# Antibody variants against an SMI1/KNR4 family protein

The target, an SMI1/KNR4 family protein: MRMNDLIQRVVRACPDRRNPDCASAAEVMRRLGVAPHCDMWMFYMAINGALPSVSGRLELLRIVGPGIPKIPDQAEYVWDRYELPANFLPLSSDEGEGMYLYDMSTEEVHDYCLARHDQFVTGQEQPRWERFHGFMMWYLGEASGT

The starting Fv, with its heavy (H:) and light (L:) chains each numbered sequentially: VH: QVQLQESGPGLVKPSETLSLTCTVSGFSVSDDFWHWVRQAPGKGLEWLGVISPTGSTYYNTPFTSRLTISVDTSKNQFSLKLSSVTAADTAVYYCARLVYPDGAHWGQGTLVTVSS VL: EIVLTQSPDFQSVTPKEKVTITCRASQSIFLNLHWYQQKPDQSPKLLIKHAFFQASGIPSRFSGSGSGTDFTLTINSLEAEDAATYYCQQSLSYPYTFGQGTKLEIK

The predicted pose of the binder on its target:
């Protein structure tokens, strides 16, 4: 399934989660260093996060609008609290010292926990998802078990 | 509320081991990242290394064979040992939490002089 | 390892003027750049974290900008108490590194 097809399915299922302000989302992502037209960028241009979670999965953060925490707010916090390089963006809150981290430099997504921090910052930790698209397929329950 | 204070000898002889302790107040030493930074007289800041909450350590390249950073959770302290010191190791030594949500926390610094 | 080069090394400035200090990284460090102020015989004090976030309790006259390889610390309307040495520091990867420093003097 291509990223645009996934986005359209989410918009149909959760129309109230459409991004109401593309210009603000673009500016936030520009400040954070998210590359235009990558999968993560395309997703948050269309969807403002906070999707209903599959049981046992952390809630995704919003990119813009009212409500906290949003990705920029949480990013500043986790960079400080966990000594993470700022190319890692949190896609979720930090629960049990774990969170989903998007790597802007590789477009990979990690299932981060503090216990594995050293492997993470030295580049020894393998991403759980090779791309944002694969993470979203898993998050929404669309990924096959094979 | 987090406070850091360095302690240890101010004078060390060449070839001996420089040993410093940082006492942490207002926070558990086991829950955070603790750094050592030094500054030779009239010079810039030099990062020495870090110990993570998991006990893993990372040292700046010139110090990998001489530097040990450790934690003592019972005393809420972390420590630095630098072996085989020379006059080039004369510096003010700082313990620090470099970046933290409520700001950085640095010790006051302690001058260590390496001299015969 | 990532080298940070500051400019200028020294600057003598009149109070109330705008001051800019630059830091250039040898490779992209994204937003992983922090600014410290150090007054004589004092510990470094964090001013700006992650390129543009002002640290708690820092006067509004201090601001940071930039990303990637080129960063700027700005002091808008210099105060006499701002006489100090300023350092940039990167946190992209170990070993963490500091710039060589910029000494700021007040006329």
């Amino acid at each position: 399934m291509r990223m645009n097809d996934l986005i359209q399915r989410v918009v149909r299922a959760c129309p109230d989660r459409r991004n109401p302000d593309c210009a603000s989302a673009a500016e936030v992502m520009r400040r954070l260093g998210v590359a235009p037209h990558c999968d993560m960028w395309m997703f948050y241009m269309a969807i403002n996060g906070a999707l209903p979670s599959v049981s046992g999965r952390l809630e995704l953060l919003r990119i813009v609008g009212p409500g906290i925490p949003k990705i920029p707010d949480q990013a500043e916090y986790v960079w400080d609290r966990y000594e993470l390089p700022a190319n890692f963006l949190p896609l979720s809150s930090d629960e049990g010292e774990g969170m989903y981290l998007y790597d802007m430099s590789t477009e990979e997504v990690h299932d981060y926990c503090l216990a594995r921090h050293d492997q993470f910052v030295t580049g020894q930790e393998q991403p759980r998802w090779e791309r944002f698209h694969g993470f979203m397929m898993w998050y929404l329950g669309e990924a096959s078990g094979t | 509320q987090v406070q850091l204070q360095e302690s240890g000898p101010g004078l060390v002889k060449p070839s001996e081991t420089l040993s410093l302790t940082c006492t942490v107040s207002g926070f558990s030493v086991s829950d955070d990242f603790w750094h050592w930074v030094r500054q030779a007289p009239g010079k810039g800041l030099e990062w020495l290394g870090v110990i993570s909450p998991t006990g893993s350590t990372y040292y700046n390249t010139p110090f990998t064979s001489r530097l040990t950073i450790s934690v003592d959770t019972s005393k809420n302290q972390f420590s630095l040992k630098l072996s085989s010191v020379t006059a080039a190791d004369t510096a003010v030594y700082y313990c620090a939490r470099l970046v933290y949500p409520d700001g950085a926390h640095w010790g006051q610094g302690t001058l260590v002089t390496v001299s015969s | 390892e990532i080298v940070l080069t500051q400019s200028p090394d020294f600057q003598s400035v009149t109070p109330k003027e705008k001051v800019t200090i630059t830091c250039r990284a040898s490779q992209s460090i994204f937003l992983n750049l922090h600014w410290y102020q150090q007054k004589p015989d004092q510990s470094p004090k964090l001013l700006i974290k992650h390129a543009f976030f002002q640290a708690s309790g820092i006067p509004s006259r201090f601001s940071g900008s930039g990303s990637g390889t080129d960063f700027t610390l700005t002091i808008n309307s210099l105060e006499a108490e701002d006489a100090a040495t300023y350092y940039c520091q990167q946190s992209l990867s170990y070993p963490y590194t500091f710039g060589q420093g910029t000494k700021l003097e007040i006329k």

All structures and binding outcomes were computed predictions, and none came from an experiment.

## H:p.Val99Ile

The modeled complex suggested that H:p.Val99Ile left binding about level with the starting design, which remained the baseline. In CDR-H3, H:Val99 had rested against target Asp80, whereas isoleucine only grazed it. The extra carbon offered no evident benefit beside this acidic residue.

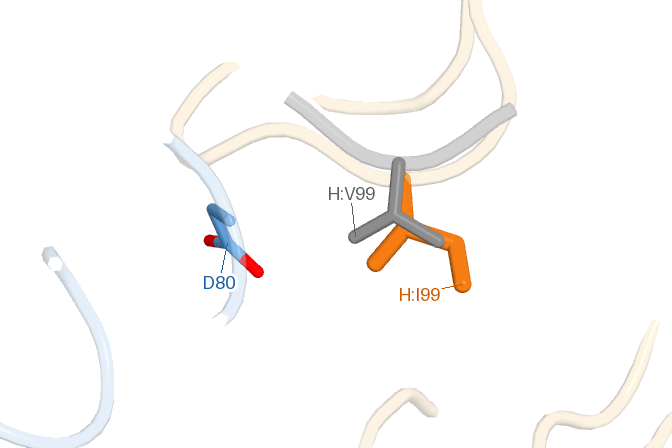
H:p.Val99Ile beside target Asp80, with the old side chain in gray, the new one in orange and the target in blue. Each close-up shows one of several predicted models, with close polar atoms joined by dashes; the text counts only contacts that most of the models share.

## L:p.Leu92Tyr

In terms of predicted binding, L:p.Leu92Tyr was an improvement, and the mutant became the baseline. Both side chains at this CDR-L3 position made only glancing contact with target Pro85 and Asn87. Aromatic rings often pair well with proline, but the contacts did not explain the gain.

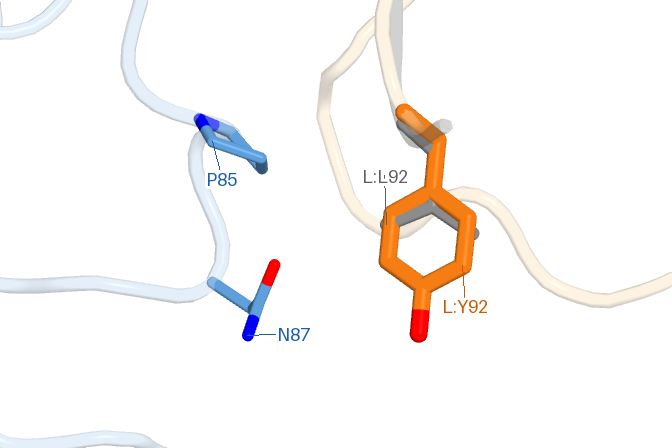
L:p.Leu92Tyr beside target Pro85 and Asn87.

## H:p.Ser52Asp

Once H:p.Ser52Asp was made, the predicted interaction was severely undermined, and the mutant was dropped. H:Ser52, in CDR-H2, had lightly brushed target Asp118. The mutant could not be placed reliably on the target, but repulsion between neighboring carboxylates was a plausible cause.

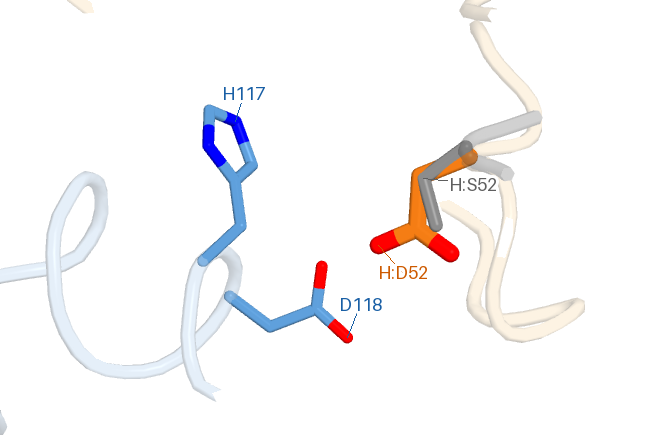
H:p.Ser52Asp laid onto the earlier design's pose, with target His117 and Asp118.

## H:p.Phe33Leu

H:p.Phe33Leu likely made the antibody a far looser binder than the baseline, so phenylalanine stayed. Its ring, in CDR-H1, had nestled against target Tyr82, Glu83 and His117. The mutant's binding geometry was uncertain. Leucine kept the hydrophobicity but presumably lacked the broad, flat face that suited those neighbors.

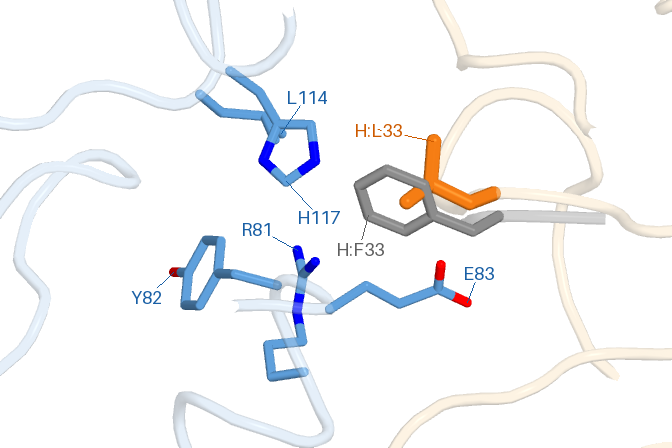
H:p.Phe33Leu laid onto the earlier design's pose, with target residues including Tyr82, Glu83 and His117.

## H:p.Pro101Asp

The verdict on H:p.Pro101Asp was likely much worse binding, and the baseline stood. H:Pro101, in CDR-H3, had lain against target Tyr77 and Asp80, and no dependable complex emerged without it. Aspartate probably relaxed the loop's shape while bringing negative charge toward an acidic helix.

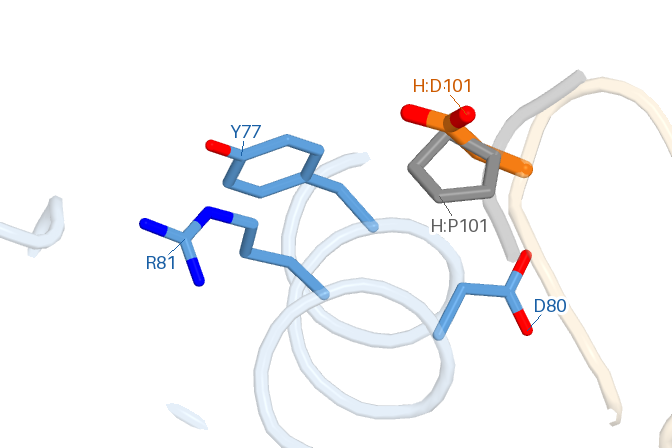
H:p.Pro101Asp beside target Tyr77, Asp80 and Arg81.

## L:p.Asn32Arg

Modeling suggested that L:p.Asn32Arg greatly loosened binding, and it was discarded. In CDR-L1, L:Asn32 had contacted target Pro85 and Ala86 and hydrogen-bonded to the latter's backbone. The mutant's placement was unresolved, but arginine may have been too long for a site so near the target's main chain.

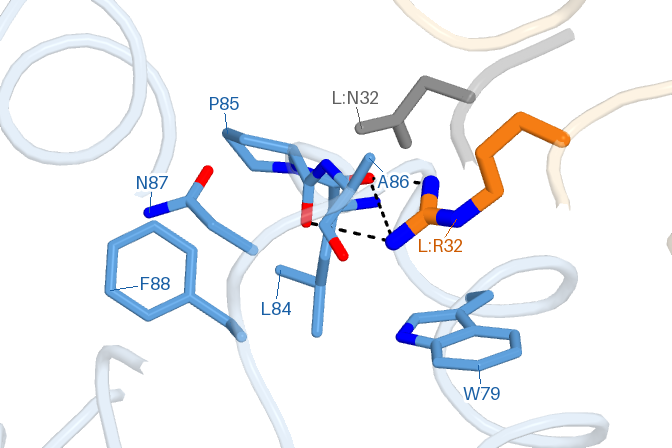
L:p.Asn32Arg with target Trp79 and the stretch from Leu84 to Phe88.

## H:p.Pro53Trp

For predicted binding, H:p.Pro53Trp was a large step backward and was not kept. H:Pro53, in CDR-H2, had leaned on target Leu114, while the mutant gave no trustworthy arrangement. Although a leucine neighbor might suit a hydrophobic group, tryptophan perhaps crowded it or disturbed a turn shaped by proline.

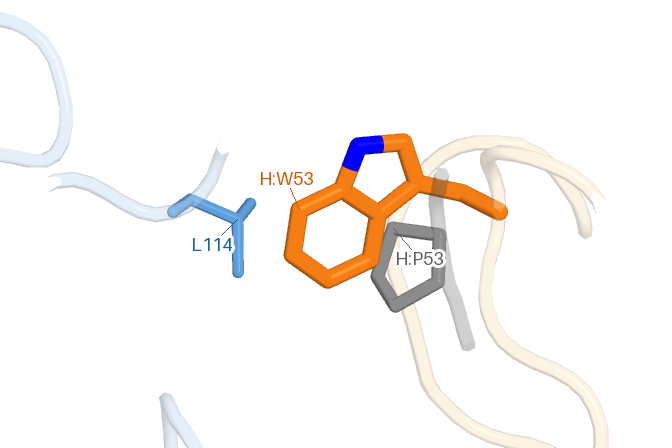
H:p.Pro53Trp laid onto the earlier design's pose, with target Leu114.

## H:p.Ser52His

With H:p.Ser52His in place, the modeled interaction was strengthened, and the replacement was carried forward. Where serine had scarcely reached target Asp118, histidine formed a hydrogen bond. H:Thr54 also gained packing against that aspartate, while H:Tyr58 lost its packing and hydrogen bond there. A longer donor without negative charge apparently served the carboxylate well enough to outweigh those losses.

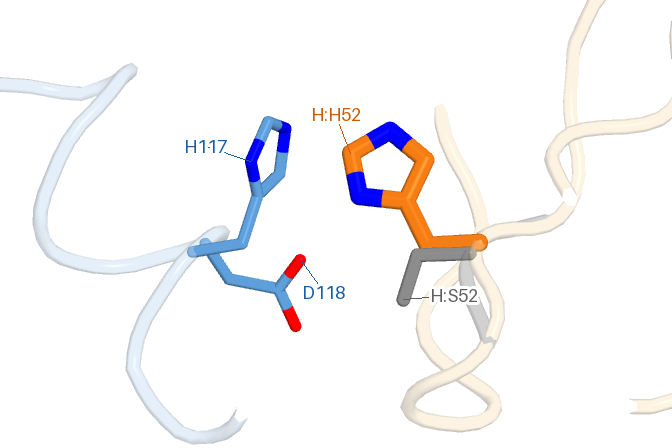
H:p.Ser52His beside target His117 and Asp118.

## L:p.Lys49Tyr

L:p.Lys49Tyr likely produced a much looser binder, and the baseline was retained. Although a framework residue, L:Lys49 had lain against target Glu76 and Asp80 and formed salt bridges with them. The mutant had no reliable bound orientation, plausibly because neutral tyrosine could not supply that charge pairing.

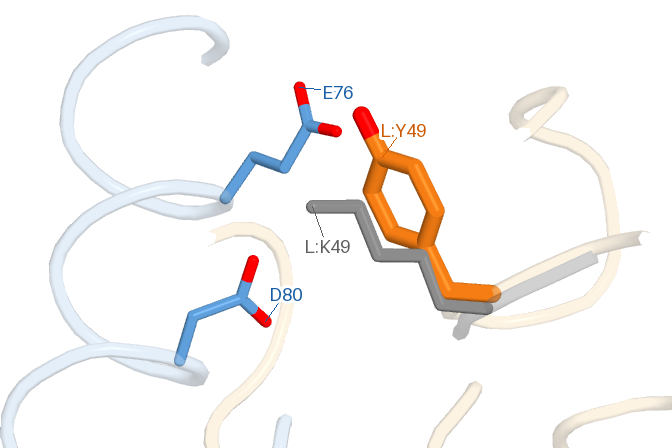
L:p.Lys49Tyr laid onto the earlier design's pose, with target Glu76 and Asp80.

## H:p.Arg97His

In short, H:p.Arg97His likely meant far worse binding, so arginine stayed. In the baseline, H:Arg97 of CDR-H3 had hydrogen-bonded to the backbone of target Asp80 and met target Glu83 through packing and a salt bridge. The mutant's contacts could not be established. Histidine, shorter and mostly neutral, probably lacked both the reach and the charge.

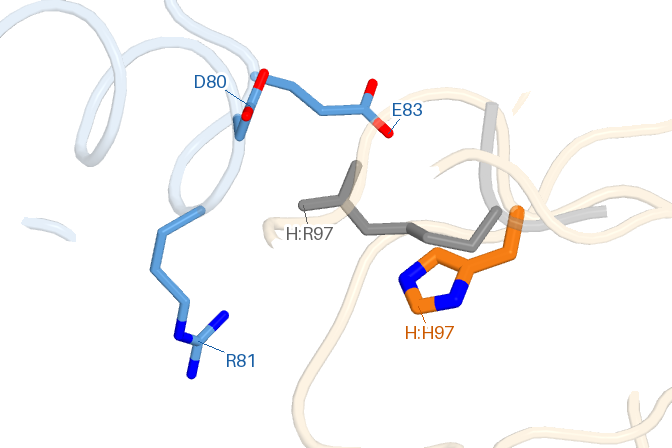
H:p.Arg97His beside target Asp80, Arg81 and Glu83.

## L:p.His50Asp

The prediction suggested that L:p.His50Asp sharply weakened binding, and it was set aside. In CDR-L2, L:His50 had sat against target Trp79 and hydrogen-bonded to target Asp80. No convincing complex was obtained for the mutant. Losing the ring and setting one acid against another were likely liabilities.

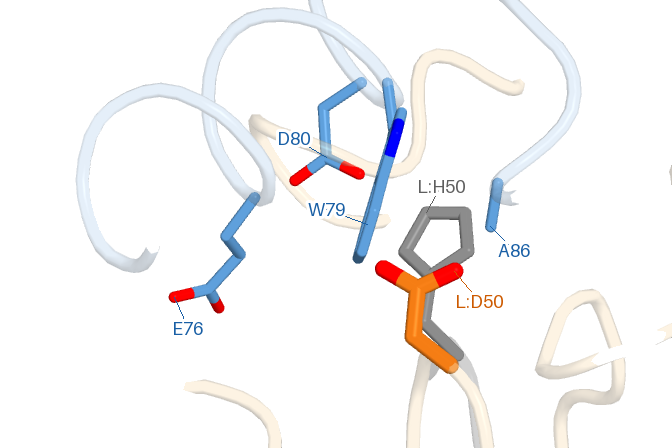
L:p.His50Asp laid onto the earlier design's pose, with target Glu76, Trp79, Asp80 and Ala86.

## L:p.Phe52Asp

In computed binding, L:p.Phe52Asp was a major setback, leaving the baseline unchanged. L:Phe52, in CDR-L2, had rested against target Arg31. Aspartate might seem a natural partner for arginine, yet the mutant could not be positioned with confidence. The ring's broad surface may have been worth more than a possible salt bridge.

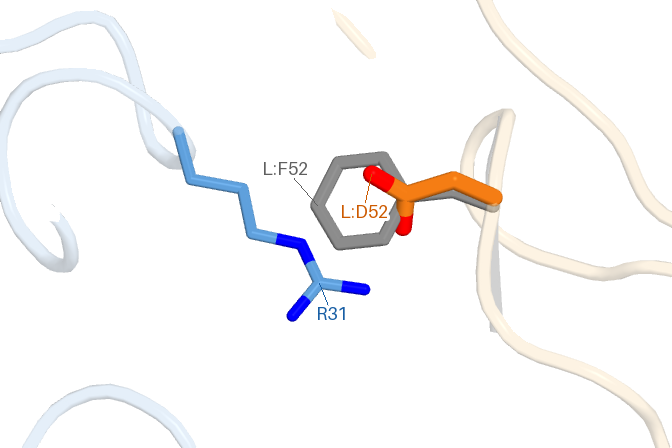
L:p.Phe52Asp laid onto the earlier design's pose, with target Arg31.

## H:p.Tyr100Gly

After H:p.Tyr100Gly, the predicted interaction was stronger, and this mutant became the baseline. Tyrosine and glycine alike only skimmed target Asp80, but neighboring H:Val99 gained contact with target Glu83. Removing a bulky side chain that contributed little directly may have let CDR-H3 settle more favorably.

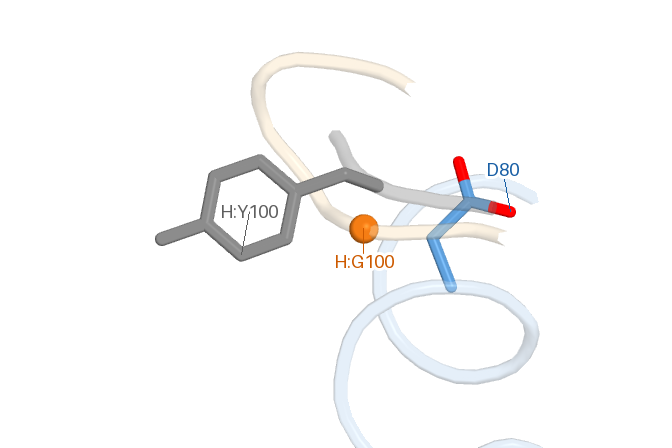
H:p.Tyr100Gly beside target Asp80.

## L:p.Asn32Ser

L:p.Asn32Ser likely made the antibody a tighter binder and joined the baseline. Serine kept the hydrogen bond to the backbone of target Ala86 but gave up asparagine's packing against target Pro85 and Ala86.

Elsewhere, L:Phe30 gained contact with target Met104, L:Leu31 with target Trp79, and L:Tyr92 with target Pro85, while L:Phe53 lost contact with target Trp79. Together with the arginine result, this suggested that a small polar residue here let its neighbors approach more closely.

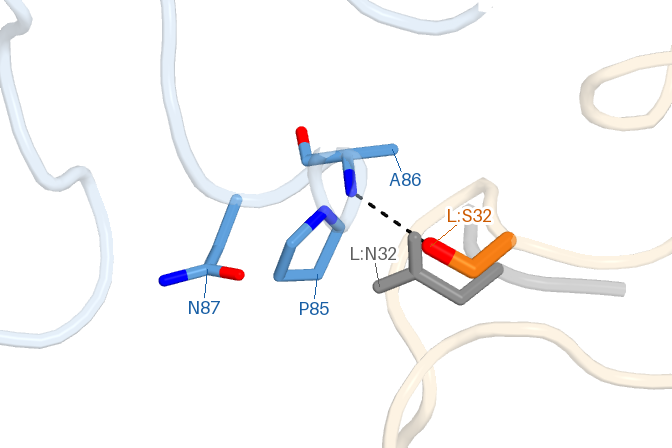
L:p.Asn32Ser beside target Pro85, Ala86 and Asn87.

## H:p.Phe33Leu on the updated baseline

The modeled complex suggested that H:p.Phe33Leu loosened binding again, though less severely, and it was not adopted. Leucine kept contact with target Glu83 but lost target Tyr82 and His117, supporting the case for a ring.

Around it, H:His52 traded its hydrogen bond to target Asp118 for packing, H:Pro101 lost contact with target Tyr77, and L:Lys49 lost packing against target Glu76. A new hydrogen bond from L:Tyr96 to target Glu83 apparently did not compensate.

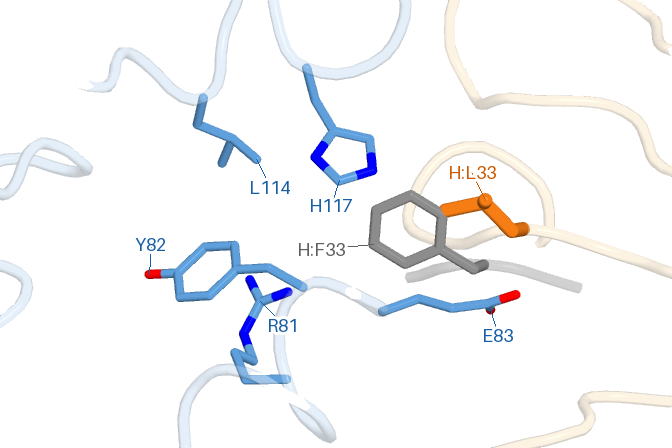
H:p.Phe33Leu with target Arg81, Tyr82, Glu83, Leu114 and His117.

## H:p.Thr54Ser

In predicted binding, H:p.Thr54Ser was neither a clear gain nor a clear loss, so the baseline kept threonine. Either residue at this CDR-H2 position hydrogen-bonded to target Asp118, suggesting that the methyl group was dispensable while the hydroxyl remained.

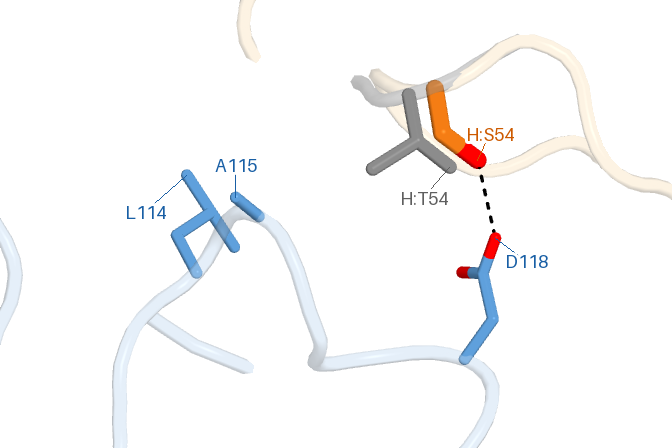
H:p.Thr54Ser beside target Leu114, Ala115 and Asp118.

## L:p.Phe30Gly

Once L:p.Phe30Gly was made, the modeled interaction was badly undermined, and the mutant was rejected. In CDR-L1, L:Phe30 had covered target Asn87, Met104 and Ser105. Glycine held no consistent contact, and L:Tyr92 lost its packing against target Asn87, although L:Phe53 regained target Trp79. Unlike H:Tyr100, this aromatic residue had been well engaged, which probably made its removal costly.

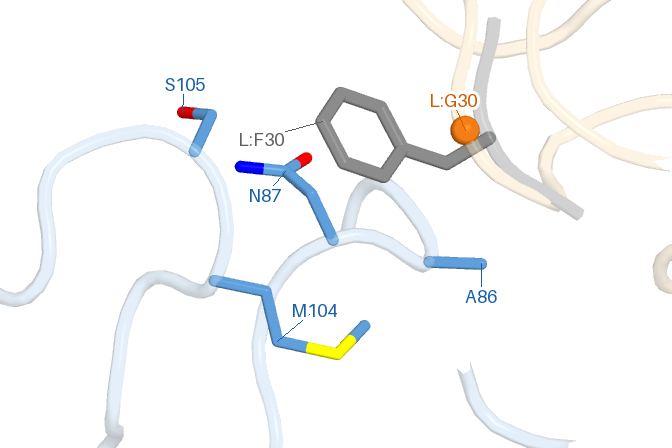
L:p.Phe30Gly with target Ala86, Asn87, Met104 and Ser105.

## The resulting design

The best design combined H:p.Ser52His/p.Tyr100Gly with L:p.Asn32Ser/p.Leu92Tyr. It was predicted to bind far better than the start, with a confidently modeled interface.

Its sequence: VH: QVQLQESGPGLVKPSETLSLTCTVSGFSVSDDFWHWVRQAPGKGLEWLGVIHPTGSTYYNTPFTSRLTISVDTSKNQFSLKLSSVTAADTAVYYCARLVGPDGAHWGQGTLVTVSS VL: EIVLTQSPDFQSVTPKEKVTITCRASQSIFLSLHWYQQKPDQSPKLLIKHAFFQASGIPSRFSGSGSGTDFTLTINSLEAEDAATYYCQQSYSYPYTFGQGTKLEIK

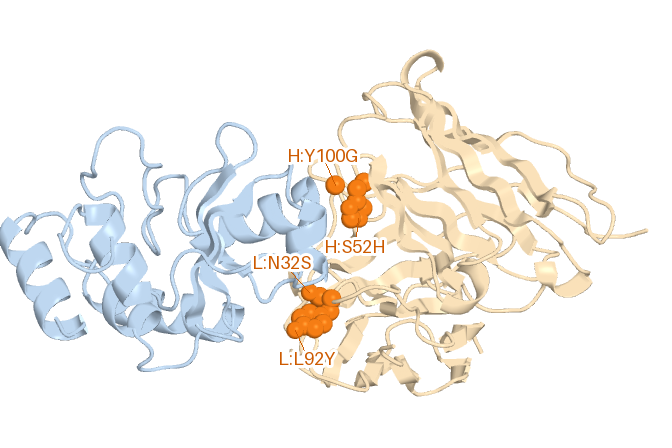
The whole final complex, with the target in pale blue, the binder in pale orange and side chains differing from the start as orange spheres.

## What the predictions favored

The predictions favored positive charges and hydrogen-bond donors opposite the target's acids. L:Lys49 paired with target Glu76 and Asp80, and L:His50 bonded to target Asp80. Target Glu83 was met by H:His35 and, in an intermediate baseline, by H:Arg97. Target Asp118 was served by H:His52, H:Ser56 and either threonine or serine at H:54.

They also favored rings where packing was well established: H:Phe33 against target Tyr82, Glu83 and His117, L:Phe30 against target Asn87, Met104 and Ser105, and L:Phe52 against target Arg31. Tyrosine was preferred to leucine at L:92, and proline to the alternatives tried at H:53 and H:101. Small residues did best at H:100 and at L:32, where serine preserved the bond to the target backbone.

The changes to avoid, by these predictions, were placing aspartate near target Asp80 or Asp118, removing the charge of L:Lys49 or H:Arg97, stripping away engaged aromatic rings, and putting bulky side chains at L:32 or H:53.